# Designing a minibinder against a Clostridium botulinum HTH iclR-type protein

The target is an HTH iclR-type domain-containing protein from Clostridium botulinum, possibly just one domain of it: MVCIPNIYIKNFDNEYRVFFSSNFIKRYKLKPNLIDFLEFFIPIQLQKGIDEWVILKLERTAEKLNIPRPSLSRYLKQLEDANLLIHEDFRSTLWKINLNINIFID

The starting design is a 78-residue minibinder: QLLSAEERAAKAAAIADAGLRHFTSRSEQRAFLLMLLELAEEYRKIYPKYPMYAKQYEVVKGYLEAFEEEGEEEEEEQ

Folding the sequences together gives this model.
């Protein structure tokens, strides 16, 4: 039985691009802002290395994304609660993608 | 929302451009644009009330239409 991929990743010129299947979006009830955040975060994860901790400093990251810091905190909590992201510790700046999700890299 | 409709549309255009630069055969380029269009349609269908996904779809559709028109012009010149 062939497994249907949930996340499509294309690496053009050593830059990762991410697309989500409708099944993935529906399964995790991802609203547009969470879709946009994951499309930002997953390439960073992949450049760092799968299963490696990524440093997310809230103030700097919120400034980079042009959003209020409380919104970024809310997105991270929502993704952690959905088991899409792993937080090293509640005081930590270290986050990573949960490897239990299906990822297809082409 | 993290991205405006314009920003998301620009991102979709950049992805289409990158794929067209990456693939060297017309067959692969067409397959890539068709895949992007299918994905953009899936986003639009899930959230039909969000104009950013409709705009993204129209951008990708425009790339495919221009791609097919370029092929037709090359045939006419031959």
């Amino acid at each position: 039985m062939v497994c249907i991929p949930n996340i499509y990743i294309k690496n053009f010129d050593n830059e990762y691009r991410v697309f989500f299947s409708s099944n993935f979006i529906k399964r995790y009830k991802l609203k547009p802002n969470l879709i946009d955040f994951l499309e930002f975060f997953i390439p960073i994860q992949l450049q760092k290395g799968i299963d490696e901790w990524v440093i997310l400093k809230l103030e700097r990251t919120a400034e980079k994304l042009n959003i209020p810091r409380p919104s970024l905190s809310r997105y991270l909590k929502q993704l952690e609660d959905a088991n899409l992201l792993i937080h090293e510790d509640f005081r930590s700046t270290l986050w990573k993608i949960n490897l239990n999700i299906n990822i297809f890299i082409d | 929302q993290l991205l405006s409709a314009e920003e998301r549309a620009a991102k979709a255009a950049a992805i289409a451009d990158a794929g067209l630069r990456h693939f060297t055969s017309r067959s692969e380029q067409r397959a890539f644009l068709l895949m992007l269009l299918e994905l953009a349609e899936e986003y639009r269908k899930i959230y039909p009330k969000y104009p950013m996904y409709a705009k993204q779809y129209e951008v990708v559709k425009g790339y495919l239409e221009a791609f097919e028109e370029e092929g037709e012009e090359e045939e006419e010149e031959q």

The site spans strands and helices of the target. The binder's first two helices cover strand residues including Phe12 and Phe19. Its N-terminal region meets the target helix bearing Asp36, Phe37 and Glu39, while the loop after its second helix lies by the target's Pro32.

All structures here are computed rather than measured, as is every verdict on whether binding rises, falls or holds. Each trial modifies the reference, meaning the best design so far. Substituted residues always belong to the binder, and their contact partners to the target.

Trial 1. Arg8Asn replaces a first-helix arginine that forms salt bridges with the target's Asp36 and Glu39. Computed against the reference, it is negative for binding. The variant cannot be placed reliably on the target. Asparagine is short and neutral, so it probably cannot stand in for a long, positive side chain between acids.

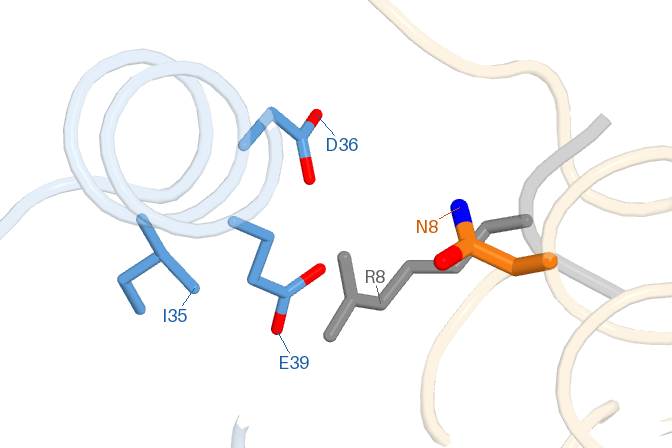
Arg8Asn near the target's Ile35, Asp36 and Glu39, with the old side chain gray, the new one orange and target residues blue. Dashes in these pictures mark polar contacts in a single prediction; the text goes by what most predictions agree on, which may be fewer bonds.

Trial 2. Leu2Ile + Phe23Trp changes two loop residues. Leu2 nestles among the target's Asn33, Asp36, Phe37, Leu65, Ile67 and Tyr75, and Phe23 rests against Phe12. Predicted binding gets better, and this becomes the reference. Ile2 occupies the same largely hydrophobic pocket and makes a backbone hydrogen bond to Asn33, while Trp23 only grazes Lys10 and Phe12. Either substitution could be responsible.

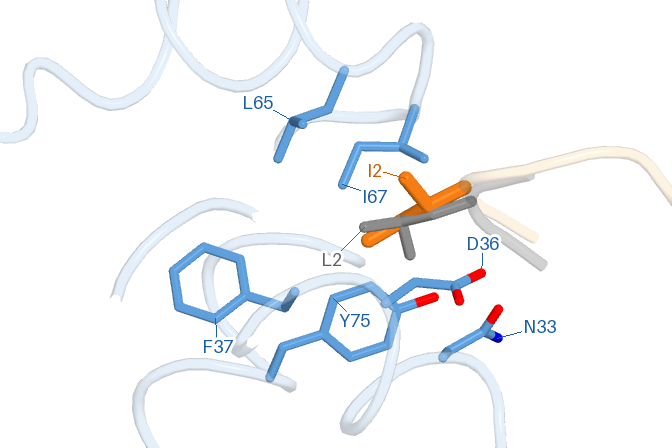
Leu2Ile among the target's Asn33, Asp36, Phe37, Leu65, Ile67 and Tyr75.

Trial 3. In Gln1Asn + Arg21Trp + Leu36Val, the outgoing Gln1 brushes the target's Asn33 and Ile67, Arg21 pairs with Asp13, and Leu36 leans on Phe19. The variant shows a large loss in predicted affinity. No dependable bound structure emerges. Losing the charge pair and shortening a hydrophobic contact are both plausible causes.

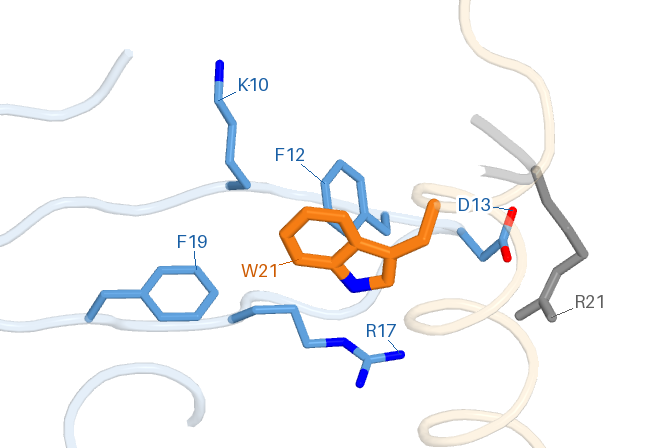
Arg21Trp, overlaid on the earlier design's pose, near the target's Lys10, Phe12, Asp13, Arg17 and Phe19.

Trial 4. Arg8Gln + Tyr47Leu alters the partner of the target's Asp36 and Glu39, along with a loop tyrosine that hydrogen-bonds to the Leu30 backbone and touches Pro32. The binder's modelled hold loosens sharply, and its position becomes uncertain. Glutamine lacks the charge and leucine lacks the hydroxyl, so both polar anchors are probably compromised.

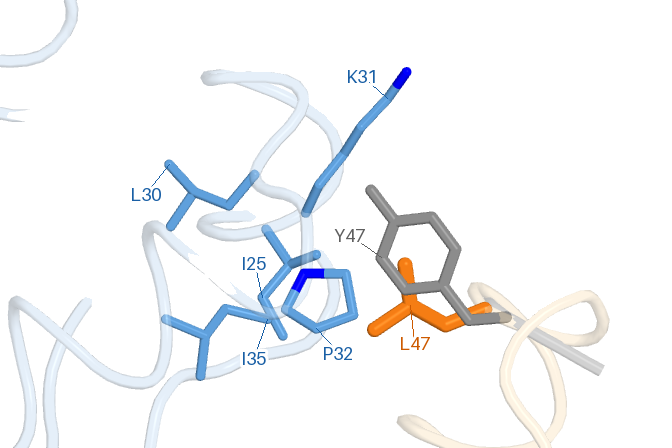
Tyr47Leu near the target's Ile25, Leu30, Lys31, Pro32 and Ile35.

Trial 5. Gly19Trp sits in the first helix, where glycine makes only glancing contact with the target's Phe12. In silico, it should lower affinity substantially. Trp19 reaches Lys10 and Phe12, but the binder's Arg21 loses Asp13, Phe32 loses Phe12, and Leu39 loses Tyr8. The bulky ring seems to disrupt its neighbours' fit.

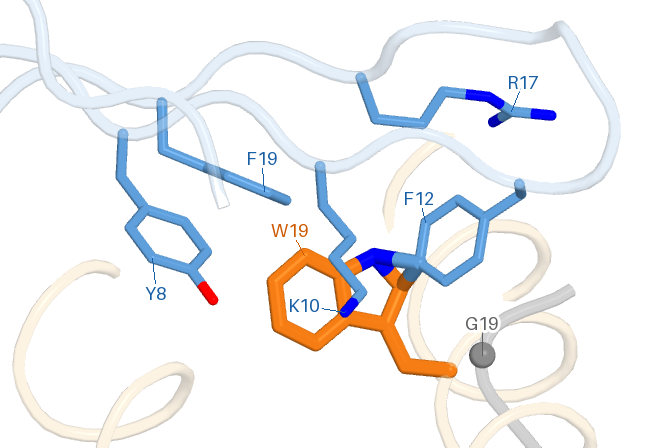
Gly19Trp beside the target's Tyr8, Lys10, Phe12, Arg17 and Phe19.

Trial 6. Ala14Ser changes a first-helix residue at the fringe of the target's Arg17. It helps binding in the calculation and is carried forward. Ser14 still only skims Arg17, and the binder's Glu42 picks up Ser21. A hydroxyl may suit this polar spot, but the contacts offer little explanation.

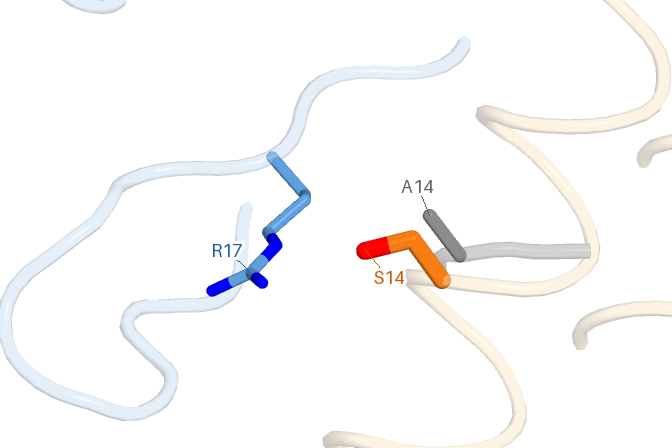
Ala14Ser beside the target's Arg17.

Trial 7. Lys11Asn + Tyr47Met replaces a first-helix lysine paired with the target's Glu39, and the tyrosine that bonds to Leu30 and touches Pro32 and Ile35. The computed result is strongly negative for binding. Asn11 has no lasting partner, Met47 settles against Ile25 and Ile35, and the binder's Arg21 loses Asp13. Hydrophobic contact apparently fails to make up for the missing polar links.

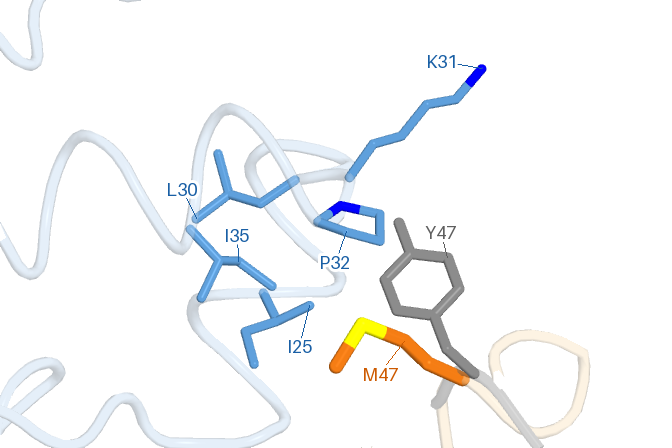
Tyr47Met near the target's Ile25, Leu30, Lys31, Pro32 and Ile35.

Trial 8. Arg8Tyr puts an aromatic ring in place of the arginine bridging the target's Asp36 and Glu39. Predicted binding gets much worse, with no trustworthy placement of the binder. Taken with Arg8Asn, this suggests that neither a small nor a large neutral side chain replaces the positive charge.

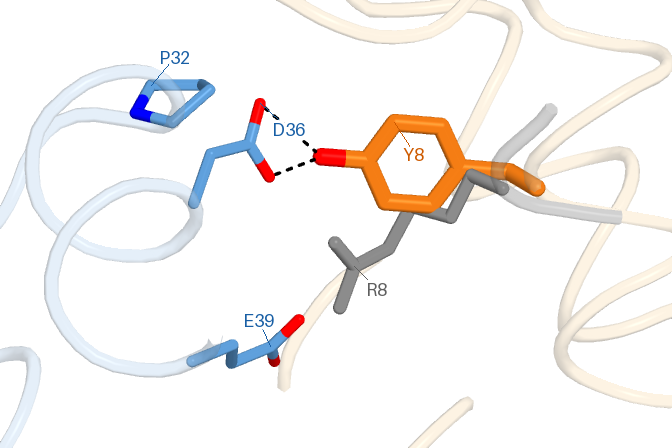
Arg8Tyr near the target's Pro32, Asp36 and Glu39.

Trial 9. Gln1Ser shortens the N-terminal residue, which lightly touches the target's Asn33 and Ile67. The variant shows a gain in computed affinity and becomes the reference. Ser1 is equally peripheral. Elsewhere, the binder's Ser14 hydrogen-bonds to Arg17 and His22 to Lys10, while Leu39 and Glu42 shed some contacts. The new bonds may help, though their link to position 1 is unclear.

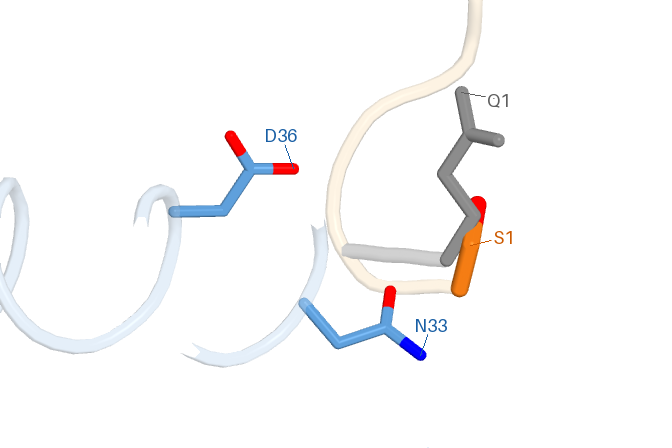
Gln1Ser near the target's Asn33 and Asp36.

Trial 10. Lys11Ser + Ser14Ile + Glu38Arg changes three polar residues. Lys11 pairs with the target's Glu39, Ser14 bonds to Arg17, and Glu38, in the second helix, bonds to the Val2 backbone. The predicted hold loosens greatly. Ser11 and Ile14 merely brush Arg17, and Arg38 touches Val2 without the bond. The binder's Arg21 and His22 also lose Asp13 and Lys10, respectively, so the damage may be cumulative.

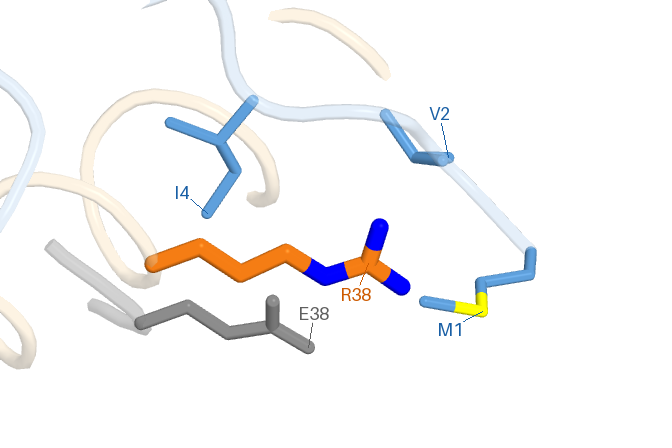
Glu38Arg near the target's Met1, Val2 and Ile4.

Trial 11. Ile2Met + Lys11Leu + Leu39Val involves the residue in the target's Phe37 pocket, the lysine paired with Glu39, and a second-helix leucine against Ile4 and Phe19. In silico, it should lower affinity considerably. Met2 loses Leu65 and the Asn33 bond, Leu11 only grazes Arg17, and Val39 keeps Phe19 alone. The binder's Leu3 and Arg21 lose their partners too. Removing Lys11's charge is a recurring suspect, though not isolated.

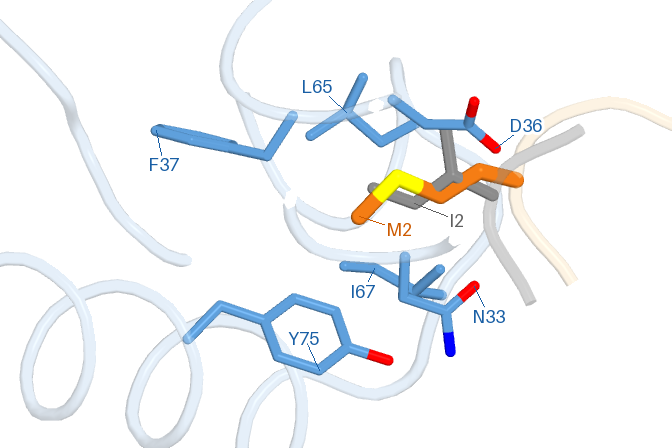
Ile2Met among the target's Asn33, Asp36, Phe37, Leu65, Ile67 and Tyr75.

Trial 12. In Gly19Ala + Thr24Ser + Met52Pro, Gly19 skims the target's Phe12, the loop residue Thr24 has no regular partner, and Met52, in the third helix, touches Pro32. The combination helps modelled binding and is the new reference. Ala19 and the binder's Trp23 now sit against Phe12, while Ser24 and Pro52 make no persistent contact. A methyl group may fill space that tryptophan overfills, and alanine favors helices, but the credit cannot be assigned.

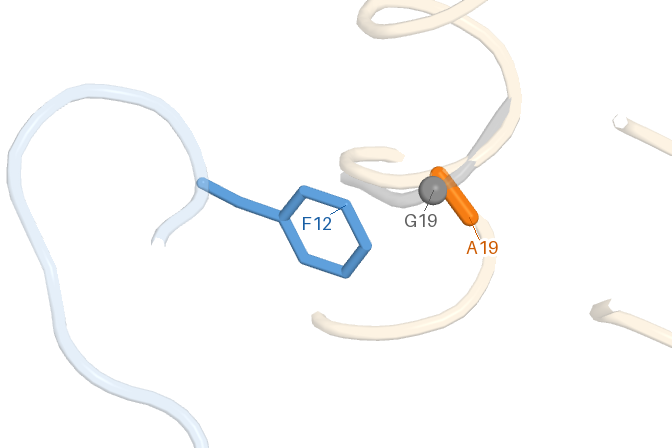
Gly19Ala beside the target's Phe12.

Trial 13. Tyr47Ala + Tyr50Met replaces two loop tyrosines on the target's Pro32, with Tyr47 also touching Lys31 and bonding to the Leu30 backbone. The computed outcome is heavily negative for binding. Met50 keeps its contact, but Ala47 hardly reaches Pro32 and cannot make the bond. Aromatic rings stack well on proline, so both stacking and hydrogen bonding may suffer.

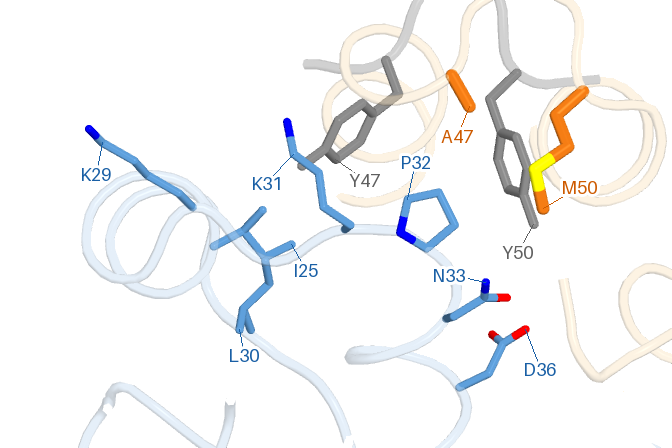
Tyr47Ala and Tyr50Met near the target's Leu30, Lys31 and Pro32.

Trial 14. Ile2Met + Glu38Asp changes the occupant of the target's Phe37 pocket and a glutamate now touching Met1. Predicted binding stays about where it was, and the reference stands. Met2 keeps the pocket contacts without the Asn33 bond, and Asp38 touches Val2. Methionine looks tolerable here, which hints that the other substitutions drove the loss in trial 11.

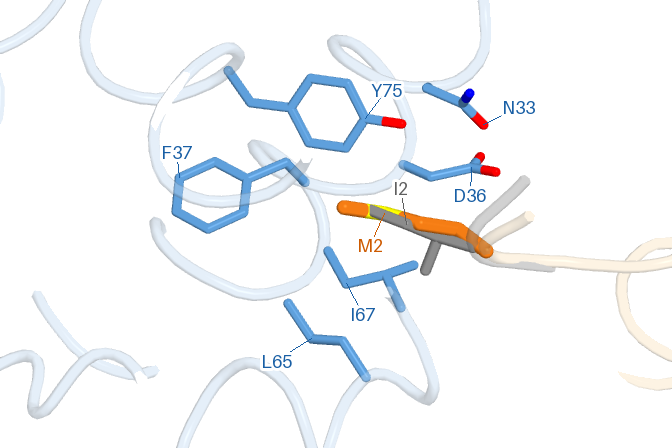
Ile2Met surrounded by the target's Asn33, Asp36, Phe37, Leu65, Ile67 and Tyr75.

Trial 15. Met35Phe changes a second-helix residue lying against the target's Val2, Ile4 and Tyr8. The variant shows essentially no change in predicted affinity and is not kept. Phe35 additionally reaches Phe19, but the binder's Leu39 loses Ile4, so the ring may simply trade one hydrophobic contact for another.

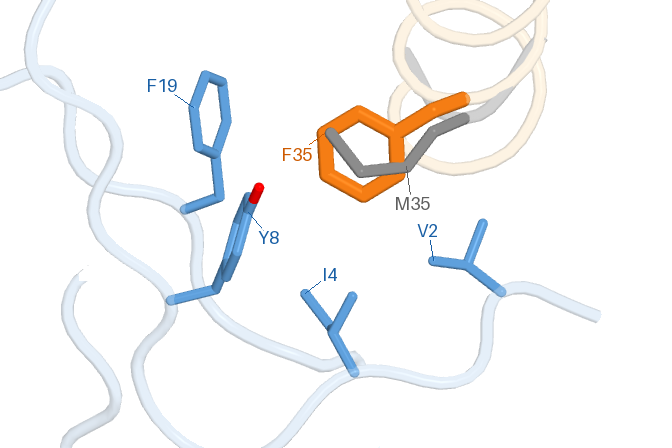
Met35Phe near the target's Val2, Ile4, Tyr8 and Phe19.

Trial 16. In Ser1Glu + Ala18Gly + His22Phe, Ser1 grazes the target's Asn33 and Ile67, while the first helix's Ala18 and His22 rest on Phe12, with His22 also touching Lys10. The modelled hold loosens markedly. Glu1 stays peripheral, Gly18 loses contact, and Phe22 keeps only Phe12. The binder's Ser14 and Arg21 lose their polar links as well. Glycine may leave a gap and weaken the helix, though the other substitutions could contribute.

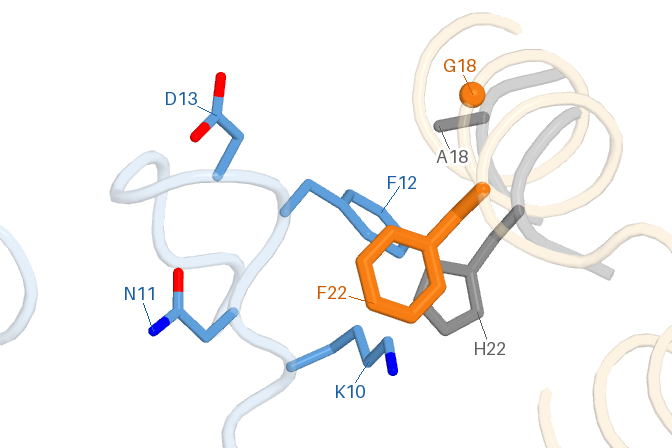
His22Phe and Ala18Gly near the target's Lys10, Asn11, Phe12 and Asp13.

Trial 17. Ile2Leu restores the original residue where isoleucine fills the target's Phe37 pocket and bonds to Asn33. In silico, it should leave affinity about the same, so Ile2 stays. Leu2 keeps the backbone bond and contacts Asp36, Phe37 and Tyr75, but not Leu65 or Ile67. The pocket seems to accept several aliphatic shapes, so trial 2's gain may owe more to Trp23.

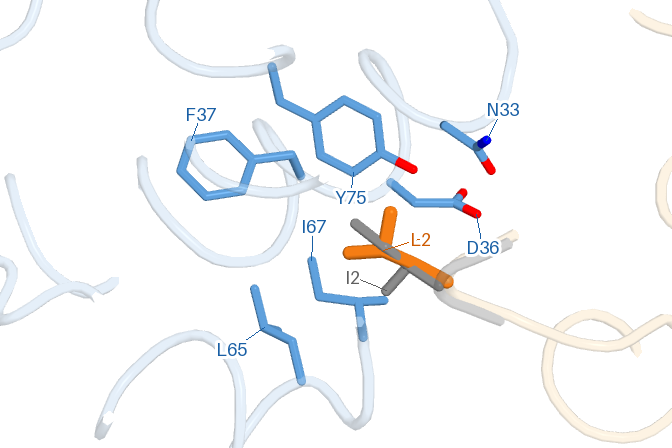
Ile2Leu among the target's Asn33, Asp36, Phe37, Leu65, Ile67 and Tyr75.

Trial 18. Arg21Ile replaces the first-helix arginine paired with the target's Asp13. It badly hurts computed binding. Ile21 finds no stable partner, and the binder's His22 loses Lys10 amid other shifts. As a lone substitution, it is good evidence that the salt bridge matters, consistent with trial 3.

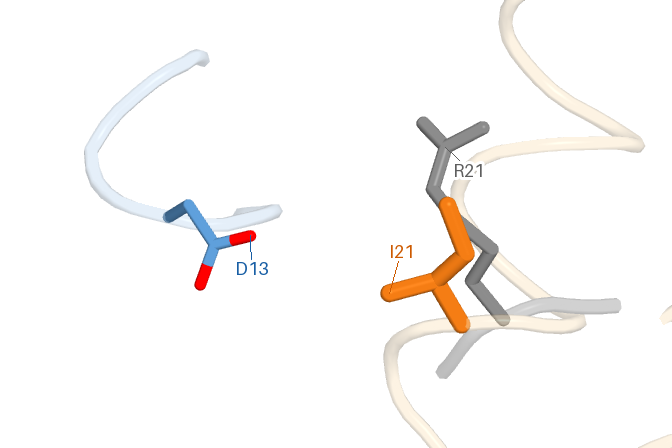
Arg21Ile beside the target's Asp13.

The best design comes from trial 12 and carries Gln1Ser + Leu2Ile + Ala14Ser + Gly19Ala + Phe23Trp + Thr24Ser + Met52Pro. It is predicted to bind far better than the start, with a confidently modelled interface.

Its sequence is: SILSAEERAAKAASIADAALRHWSSRSEQRAFLLMLLELAEEYRKIYPKYPPYAKQYEVVKGYLEAFEEEGEEEEEEQ

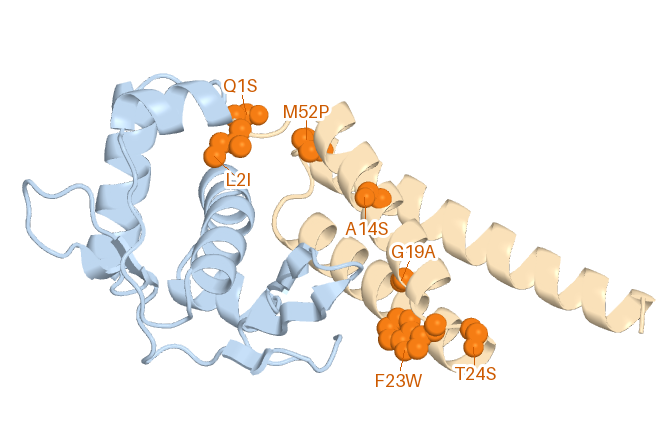
The final complex, with the target pale blue, the binder pale orange and side chains that differ from the start as orange spheres.

So what does this target want? The predictions favor positive side chains opposite its acids: the binder's Arg8 at Asp36 and Glu39, Arg21 at Asp13, and probably Lys11 at Glu39. They also favor Tyr47, whose ring and hydroxyl suit the target's Pro32 and Leu30 backbone. Every variant replacing one of these fares worse, although Lys11 and Tyr47 change only alongside other residues.

Around the target's Phe12, the models favor alanines at binder positions 18 and 19, flanked by His22 and Trp23, with a small polar Ser14 by Arg17. The binder's Ile15, Phe32, Leu36 and Leu39 cover the target's Phe19, and Tyr43 bonds to the Phe20 backbone. There is more freedom at binder position 2, where isoleucine, leucine or methionine appears to serve, and at 35, which takes methionine or phenylalanine. The predictions argue against neutralizing the salt bridges, removing Tyr47's hydrogen bond, or forcing a bulky ring into position 19.